User: The target is a DUF2147 domain-containing protein from Sphingomonadaceae.

Target sequence: MAMGRLWAALALLATAANVPVPQPEGRQPQGLWLGPHNNVAVRTGPCGDRLCGWIVWADREAQADARDGGTARLVGTELLEDYRAEGKGQWRGTVFVPDLGRRFSSQISQLSPGQLRVKGCILGGLICKSQLWTRIERLPGQS

Starting nanobody, numbered sequentially: QVQLQESGGGLVQPGGSLRLSCAASGTDYVLFWMGWYRQAPGKERELVASILSDVITKYAESVEGRFTISRDNVKNTLYLQMNSLKPEDTAMYYCRDKDSGSWGQGTQVTVSS

The two are predicted to dock like this:
Amino acid sequence: MAMGRLWAALALLATAANVPVPQPEGRQPQGLWLGPHNNVAVRTGPCGDRLCGWIVWADREAQADARDGGTARLVGTELLEDYRAEGKGQWRGTVFVPDLGRRFSSQISQLSPGQLRVKGCILGGLICKSQLWTRIERLPGQS
Amino acid sequence: QVQLQESGGGLVQPGGSLRLSCAASGTDYVLFWMGWYRQAPGKERELVASILSDVITKYAESVEGRFTISRDNVKNTLYLQMNSLKPEDTAMYYCRDKDSGSWGQGTQVTVSS
Repeated sequence: MAMGRLWAALALLATAANVPVPQPEGRQPQGLWLGPHNNVAVRTGPCGDRLCGWIVWADREAQADARDGGTARLVGTELLEDYRAEGKGQWRGTVFVPDLGRRFSSQISQLSPGQLRVKGCILGGLICKSQLWTRIERLPGQS
Repeated sequence: QVQLQESGGGLVQPGGSLRLSCAASGTDYVLFWMGWYRQAPGKERELVASILSDVITKYAESVEGRFTISRDNVKNTLYLQMNSLKPEDTAMYYCRDKDSGSWGQGTQVTVSS
């Protein structure tokens, strides 16, 4: 009888251990993100059961760069295509690079609530480059 | 703080050749994505050629087959070999690091008889 109360007290000490097991990193990094050169903003959101991202703002230089690569309308272009959750704050999919007119395999890592790492790779993953994208609350130039 | 310095511009006759160089400094690593741009008087700056990690090159249609972009990773230097030059190639030529967004100050190329 008294032994069961001691176990209940130990269970109360384990209430901090009842902190939910960290969710699989299947949660999508939704929001508005500014690229590392402050010249492109991307809105991320669901596309079916996946994560996608569309360019919602770009400066004049970014739009010119995209035209050079064959993309006539940069705003509205899907930049992040069909990303699937891989756990631990990571997503894998395809990134479109308008300046090259090319698509690459890609990984997104959410480093913090305000930062994404977007990684693109060529040659089957042999050569990769990463960018840091910063969460923003409103588009550049909005008052 | 990447700094870019172009050289190799000059005056040349139609049909001639020039080789532009862009020396990069202020970084300890090889620049990954670079390009050459040009701007003629009264026109917007346009892409001439770009190179991604020695693997992917892109050329403006107007220079394809005449110009060659290349790089020397030991010297951290970007090159543009310009052959069969035409008067319409006359412009200020700029080197750009696409990763940092840095621009060089430019080198003038003038093609006239």

Model: All structures here are predicted, and every verdict on binding is computed from them rather than measured.

User: The binder's Ser50, in CDR2, only grazes target Leu100. Does S50L weaken or strengthen binding?

Model: It is predicted to strengthen it. Leu50 packs against target Leu100, probably giving that hydrophobic side chain a better partner than a small, polar serine. This variant becomes the current lead.

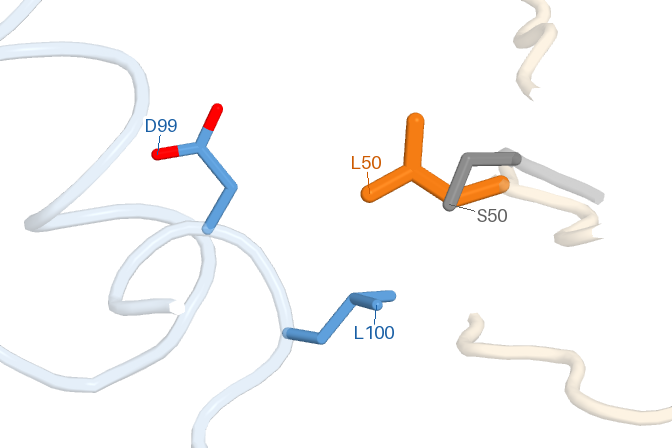
S50L beside target Asp99 and Leu100, with the old side chain gray, the new one orange and target residues blue. Throughout, dashed lines are the polar contacts of just the one model drawn; some don't hold up in repeat predictions, and the text doesn't count them.

User: Next come W33F and G101Q. Trp33 in CDR1 rests on target Val97, Asp99 and Leu100, while Gly101 in CDR3 has no steady contact. Is my colleague right that this variant binds more poorly than the current lead?

Model: No, it is predicted to bind more strongly, and both substitutions carry forward. Phe33 keeps target Asp99 and Leu100 but gives up Val97, and Gln101 reaches target His37. Either the smaller ring or the new contact could be responsible.

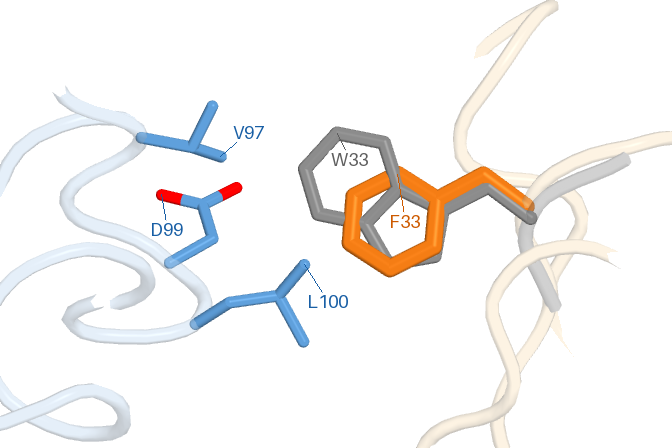
W33F with target Val97, Asp99 and Leu100.

User: Phe32 in CDR1 lies against target Ile127 and Lys129, and Lys58 in CDR2 against target Gly69 and Leu100. Do F32Y and K58Y together improve binding?

Model: No, predicted binding is far worse, and no reliable pose emerges. The added hydroxyl at 32 or the bulky ring at 58 may fit badly, but their effects cannot be separated.

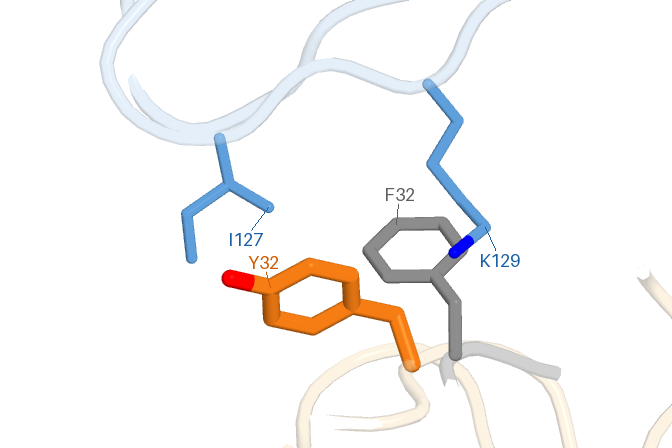
F32Y with target Ile127 and Lys129.

User: Phe33 contacts target Asp99 and Leu100, and Leu50 shares that leucine. Does a variant with F33D and L50F hold on more tightly?

Model: Seemingly not; its modelled grip loosens greatly, leaving no trustworthy pose. Asp33 would bring a negative charge beside target Asp99, and Phe50 might crowd the site. Either could be at fault.

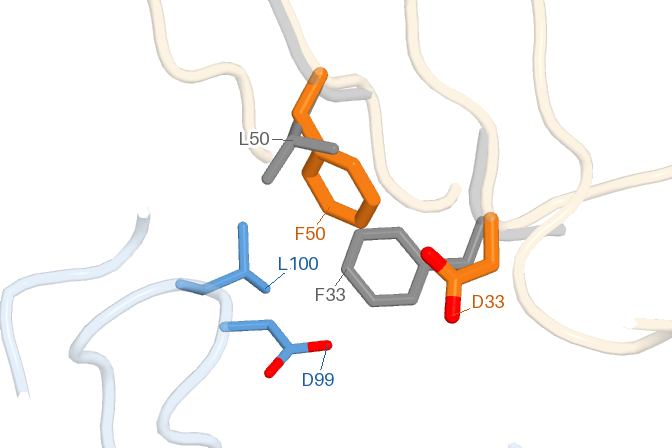
F33D and L50F laid onto the earlier pose, with target Asp99 and Leu100.

User: Does L50D alone, replacing the leucine that meets target Leu100, weaken or strengthen binding?

Model: It weakens predicted binding sharply, and the binder cannot be placed with confidence. A carboxylate is probably costly to bury against leucine, especially near target Asp99. Together with the serine result, this suggests position 50 suits a hydrophobic side chain.

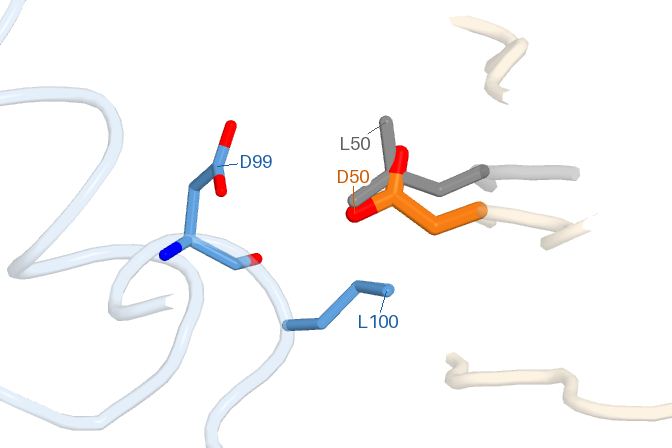
L50D with target Asp99 and Leu100.

User: Arg96 in CDR3 forms salt bridges with target Glu61 and Asp65. My colleague thinks R96S binds more poorly than the current lead. Is that true?

Model: Yes, the prediction is far poorer, with no dependable pose. Serine has neither the charge nor the reach to pair with these acidic helix residues, so the arginine appears to be an anchor.

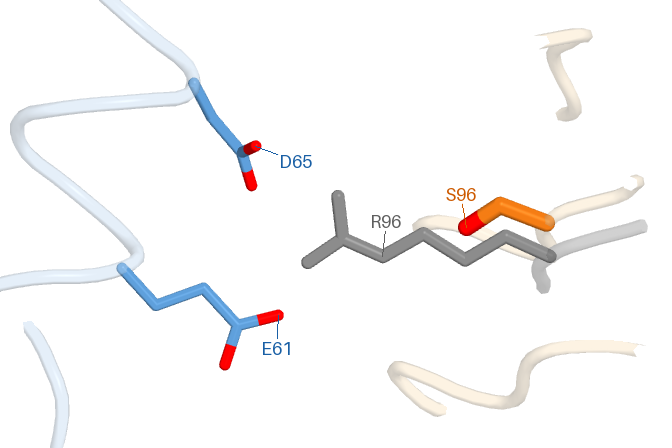
R96S with target Glu61 and Asp65.

User: Does F32Q, replacing the ring that sits on target Ile127 and Lys129, improve binding?

Model: No, it is predicted to be roughly neutral, and the current lead stays. Gln32 makes no lasting contact, and the binder's Val55 loses target Leu123. The ring's packing therefore seems dispensable here.

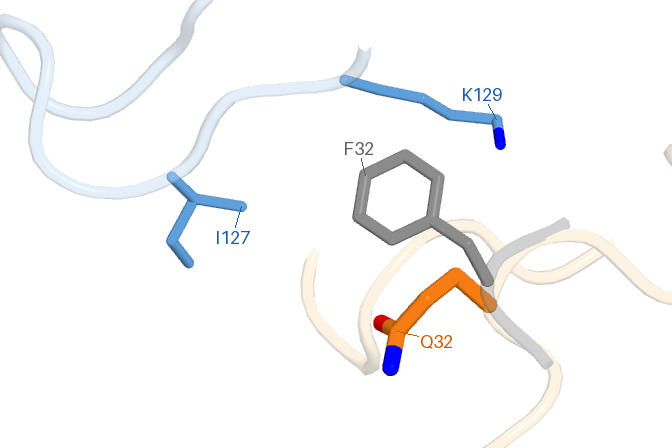
F32Q with target Ile127 and Lys129.

User: The binder's Ser100, in CDR3, just brushes target His37. Does the S100Q variant hold on more tightly?

Model: Seemingly yes, according to the prediction, and it becomes the current lead. Gln100 also only brushes target His37, so the contacts do not explain the gain.

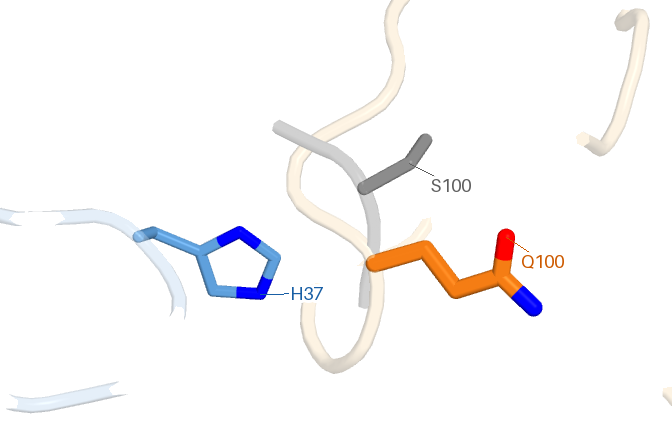
S100Q with target His37.

User: Now F32E comes with Q100S. Phe32 packs against target Ile127 and Lys129, and Gln100 skims target His37. Does this pair weaken or strengthen binding?

Model: It weakens predicted binding. Glu32 only grazes target Lys129, without a salt bridge, and Ser100 still skims His37. The binder's Leu52 trades target Leu100 for Lys129. Since Q100S undoes the previous gain, the glutamate is not necessarily to blame.

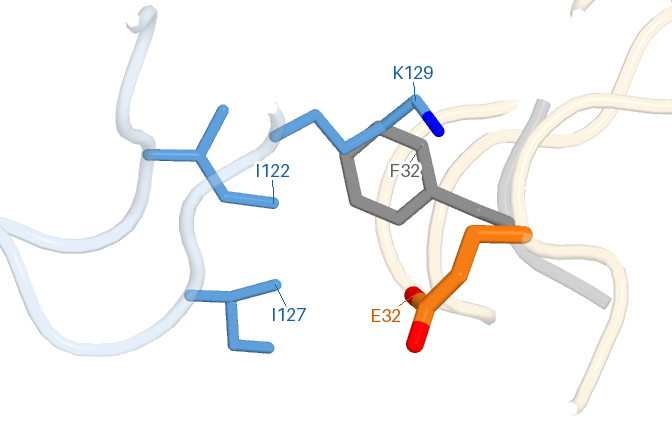
F32E with target Ile122, Ile127 and Lys129.

User: Consider Y29E in CDR1 with S53G and D54G in CDR2. Tyr29 and Asp54 have no steady contacts, and Ser53 lightly touches target Ile122 and Ile127. Does this variant bind more poorly than the current lead, as my colleague thinks?

Model: No, it is expected to bind more strongly, and all three substitutions are kept. Glu29 forms a salt bridge with target Lys129, and Phe32 gains target Cys128. Gly53 still only skims the isoleucines, while Gly54 has no steady partner. The charge pair may help, or the glycines may let the loop settle, but neither is tested alone.

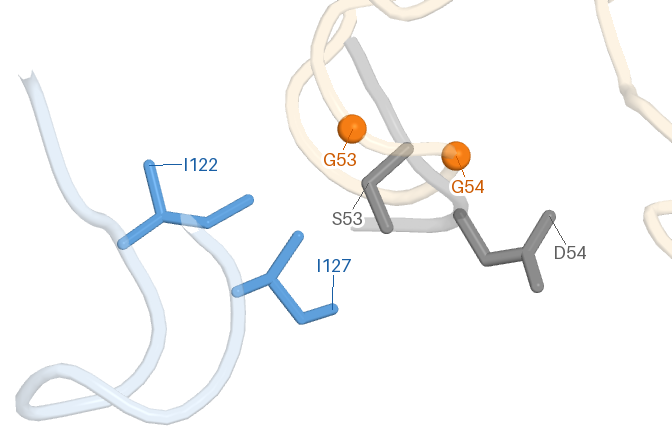
S53G and D54G with target Ile122 and Ile127.

User: Phe33 rests on target Asp99 and Leu100. Does F33V improve binding?

Model: No, it makes predicted binding much worse. Val33 has no stable contact, although the binder's Leu52 picks up target Ile122. Valine is hydrophobic but probably too short to reach the surface the ring covers.

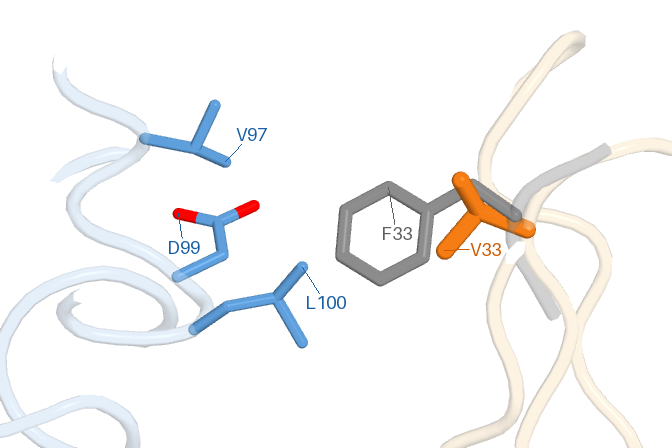
F33V with target Val97, Asp99 and Leu100.

User: The next variant combines V30D, K58H and K98Q. Val30 in CDR1 grazes target Lys129, Lys58 meets target Gly69 and Leu100, and Lys98 in CDR3 forms salt bridges with target Asp65 and Asp99. Does it hold on more tightly?

Model: Seemingly not; its computed grip is far looser. Asp30 gains a salt bridge to target Lys129, but His58 only brushes target Leu100 and Gln98 only brushes target Asp99. The binder's Gln101 also moves from target His37 to Glu61. Losing the charge at 98 is a plausible cause, though it is not isolated here.

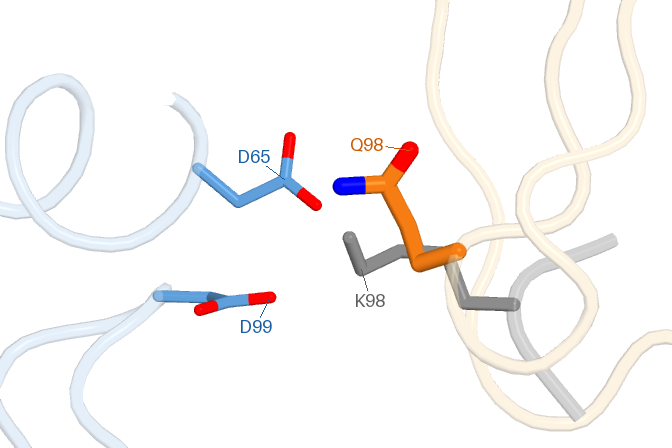
K98Q with target Asp65 and Asp99.

User: Lys98 pairs with target Asp65 and Asp99, and also packs against the latter. Does K98V alone weaken or strengthen binding?

Model: It greatly weakens predicted binding. The binder adopts a different pose, with Val98 against target Pro46. As neither valine nor glutamine can form salt bridges, the lysine's charge probably helps hold the binder in place.

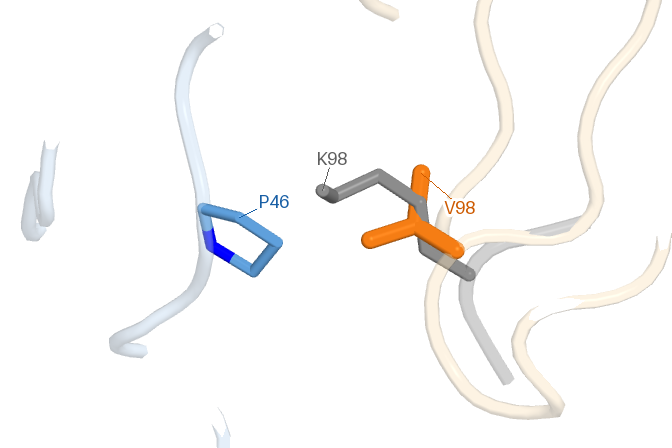
K98V with target Pro46, the old binder laid onto the new pose.

User: Take L52N, R96L and D99K. Leu52 in CDR2 lies on target Leu100 and Phe104, Arg96 pairs with target Glu61 and Asp65, and the binder's Asp99 in CDR3 makes a backbone hydrogen bond to target His37. My colleague expects poorer binding than the current lead. Do you agree?

Model: Yes, it is predicted to be much poorer, and no convincing pose appears. Losing Arg96 could be enough, judging by R96S. Polar Asn52 on a hydrophobic patch, or Lys99 near target Lys129, might add to the cost.

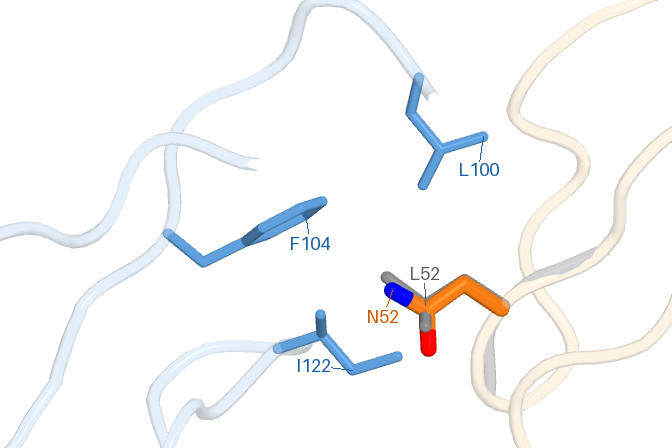
L52N laid onto the earlier pose, with target Leu100, Phe104 and Ile122.

User: Gly53 skims target Ile122 and Ile127, Val55 in CDR2 rests on target Leu123, and the binder's Asp99 bonds through its backbone to target His37. Do G53Y, V55I and D99E improve binding?

Model: No, modelled binding is far worse. Tyr53 hydrogen-bonds to the backbone of target Gly120 and Lys129, and packs against Ile122, Ile127, Cys128 and Lys129. Glu99 keeps the backbone bond and adds a salt bridge to target Lys129. However, Ile55 only grazes target Ile122, Leu123 and Ile127, and Phe32 loses target Ile127 and Cys128. The tyrosine may displace its neighbours, but the contacts do not clearly explain so large a drop.

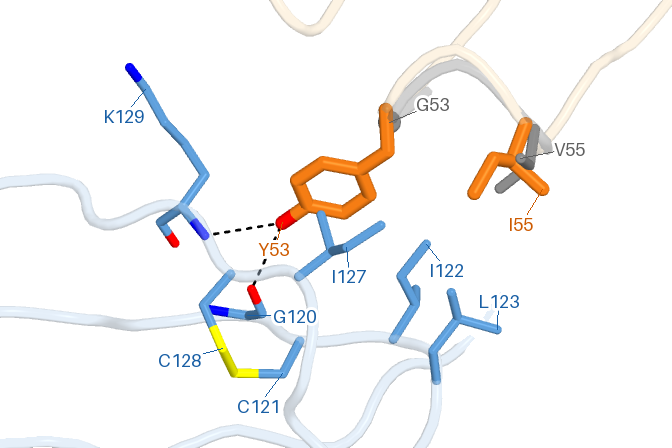
G53Y and V55I with target Gly120, Cys121, Ile122, Leu123, Ile127, Cys128 and Lys129.

User: D99L alone changes the binder residue whose backbone bonds to target His37. Does this variant hold on more tightly?

Model: Seemingly not; its predicted grip stays similar, so the current lead is unchanged. Leu99 keeps the bond and packs against target Lys129. A backbone bond needs no particular side chain, which may explain the tolerance.

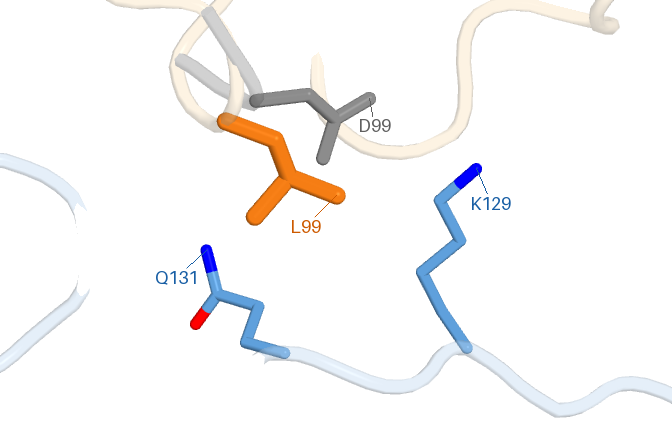
D99L with target Lys129 and Gln131.

User: Does F33G, removing the ring that covers target Asp99 and Leu100, weaken or strengthen binding?

Model: It weakens predicted binding severely. Gly33 has no steady contact, and Lys98 stops packing against target Asp99, although the binder's own Asp99 gains a salt bridge to target Lys129. As with valine, a smaller residue probably leaves a gap.

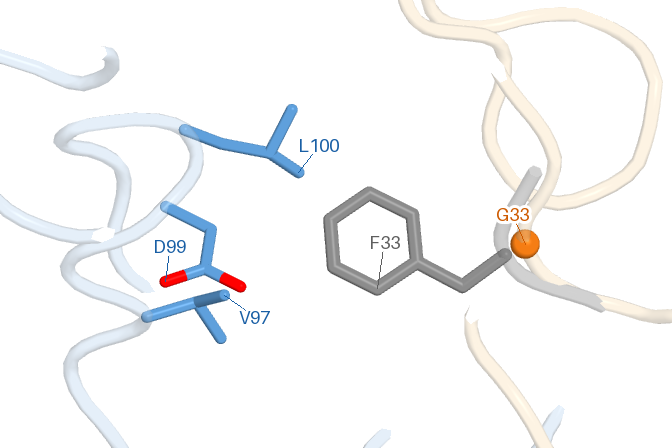
F33G with target Val97, Asp99 and Leu100.

User: Which design is best overall?

Model: The one carrying Y29E, W33F, S50L, S53G, D54G, S100Q and G101Q. Its interface is confidently modelled, and it is predicted to bind far better than the starting nanobody.

Final sequence: QVQLQESGGGLVQPGGSLRLSCAASGTDEVLFFMGWYRQAPGKERELVALILGGVITKYAESVEGRFTISRDNVKNTLYLQMNSLKPEDTAMYYCRDKDQQSWGQGTQVTVSS

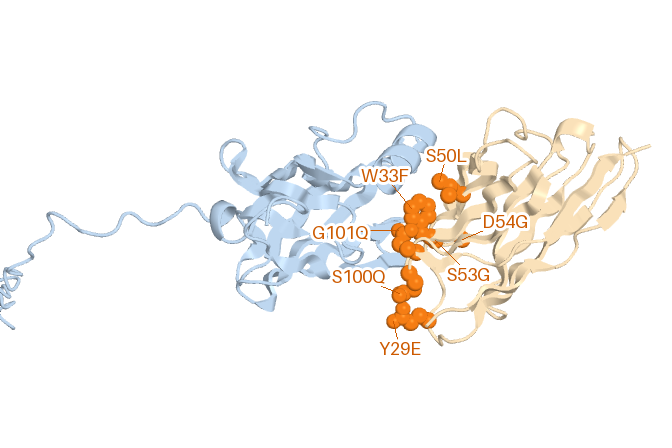
The whole final complex, with the target pale blue, the binder pale orange and side chains that differ from the start as orange spheres.

User: What does this target want from a binder?

Model: The predictions favor long, positively charged side chains at binder positions 96 and 98, facing target Glu61, Asp65 and Asp99. They also favor an aromatic ring at 33 and leucine at 50 against target Leu100. Binder Leu52, Val55 and Ile56 extend that hydrophobic contact across target Phe104, Ile122 and Leu123, though none is tested alone.

Glutamine is favored at 100, for unclear reasons. Glu29 near target Lys129, Gln101 near target His37 and glycines at 53 and 54 have support only in combination. Position 32 tolerates glutamine, and 99 tolerates leucine.

The predictions argue against removing the charge at 96 or 98, putting a small residue at 33, or placing an acid at 50. Extra salt bridges to target Lys129 do not appear to make up for losses at these core positions.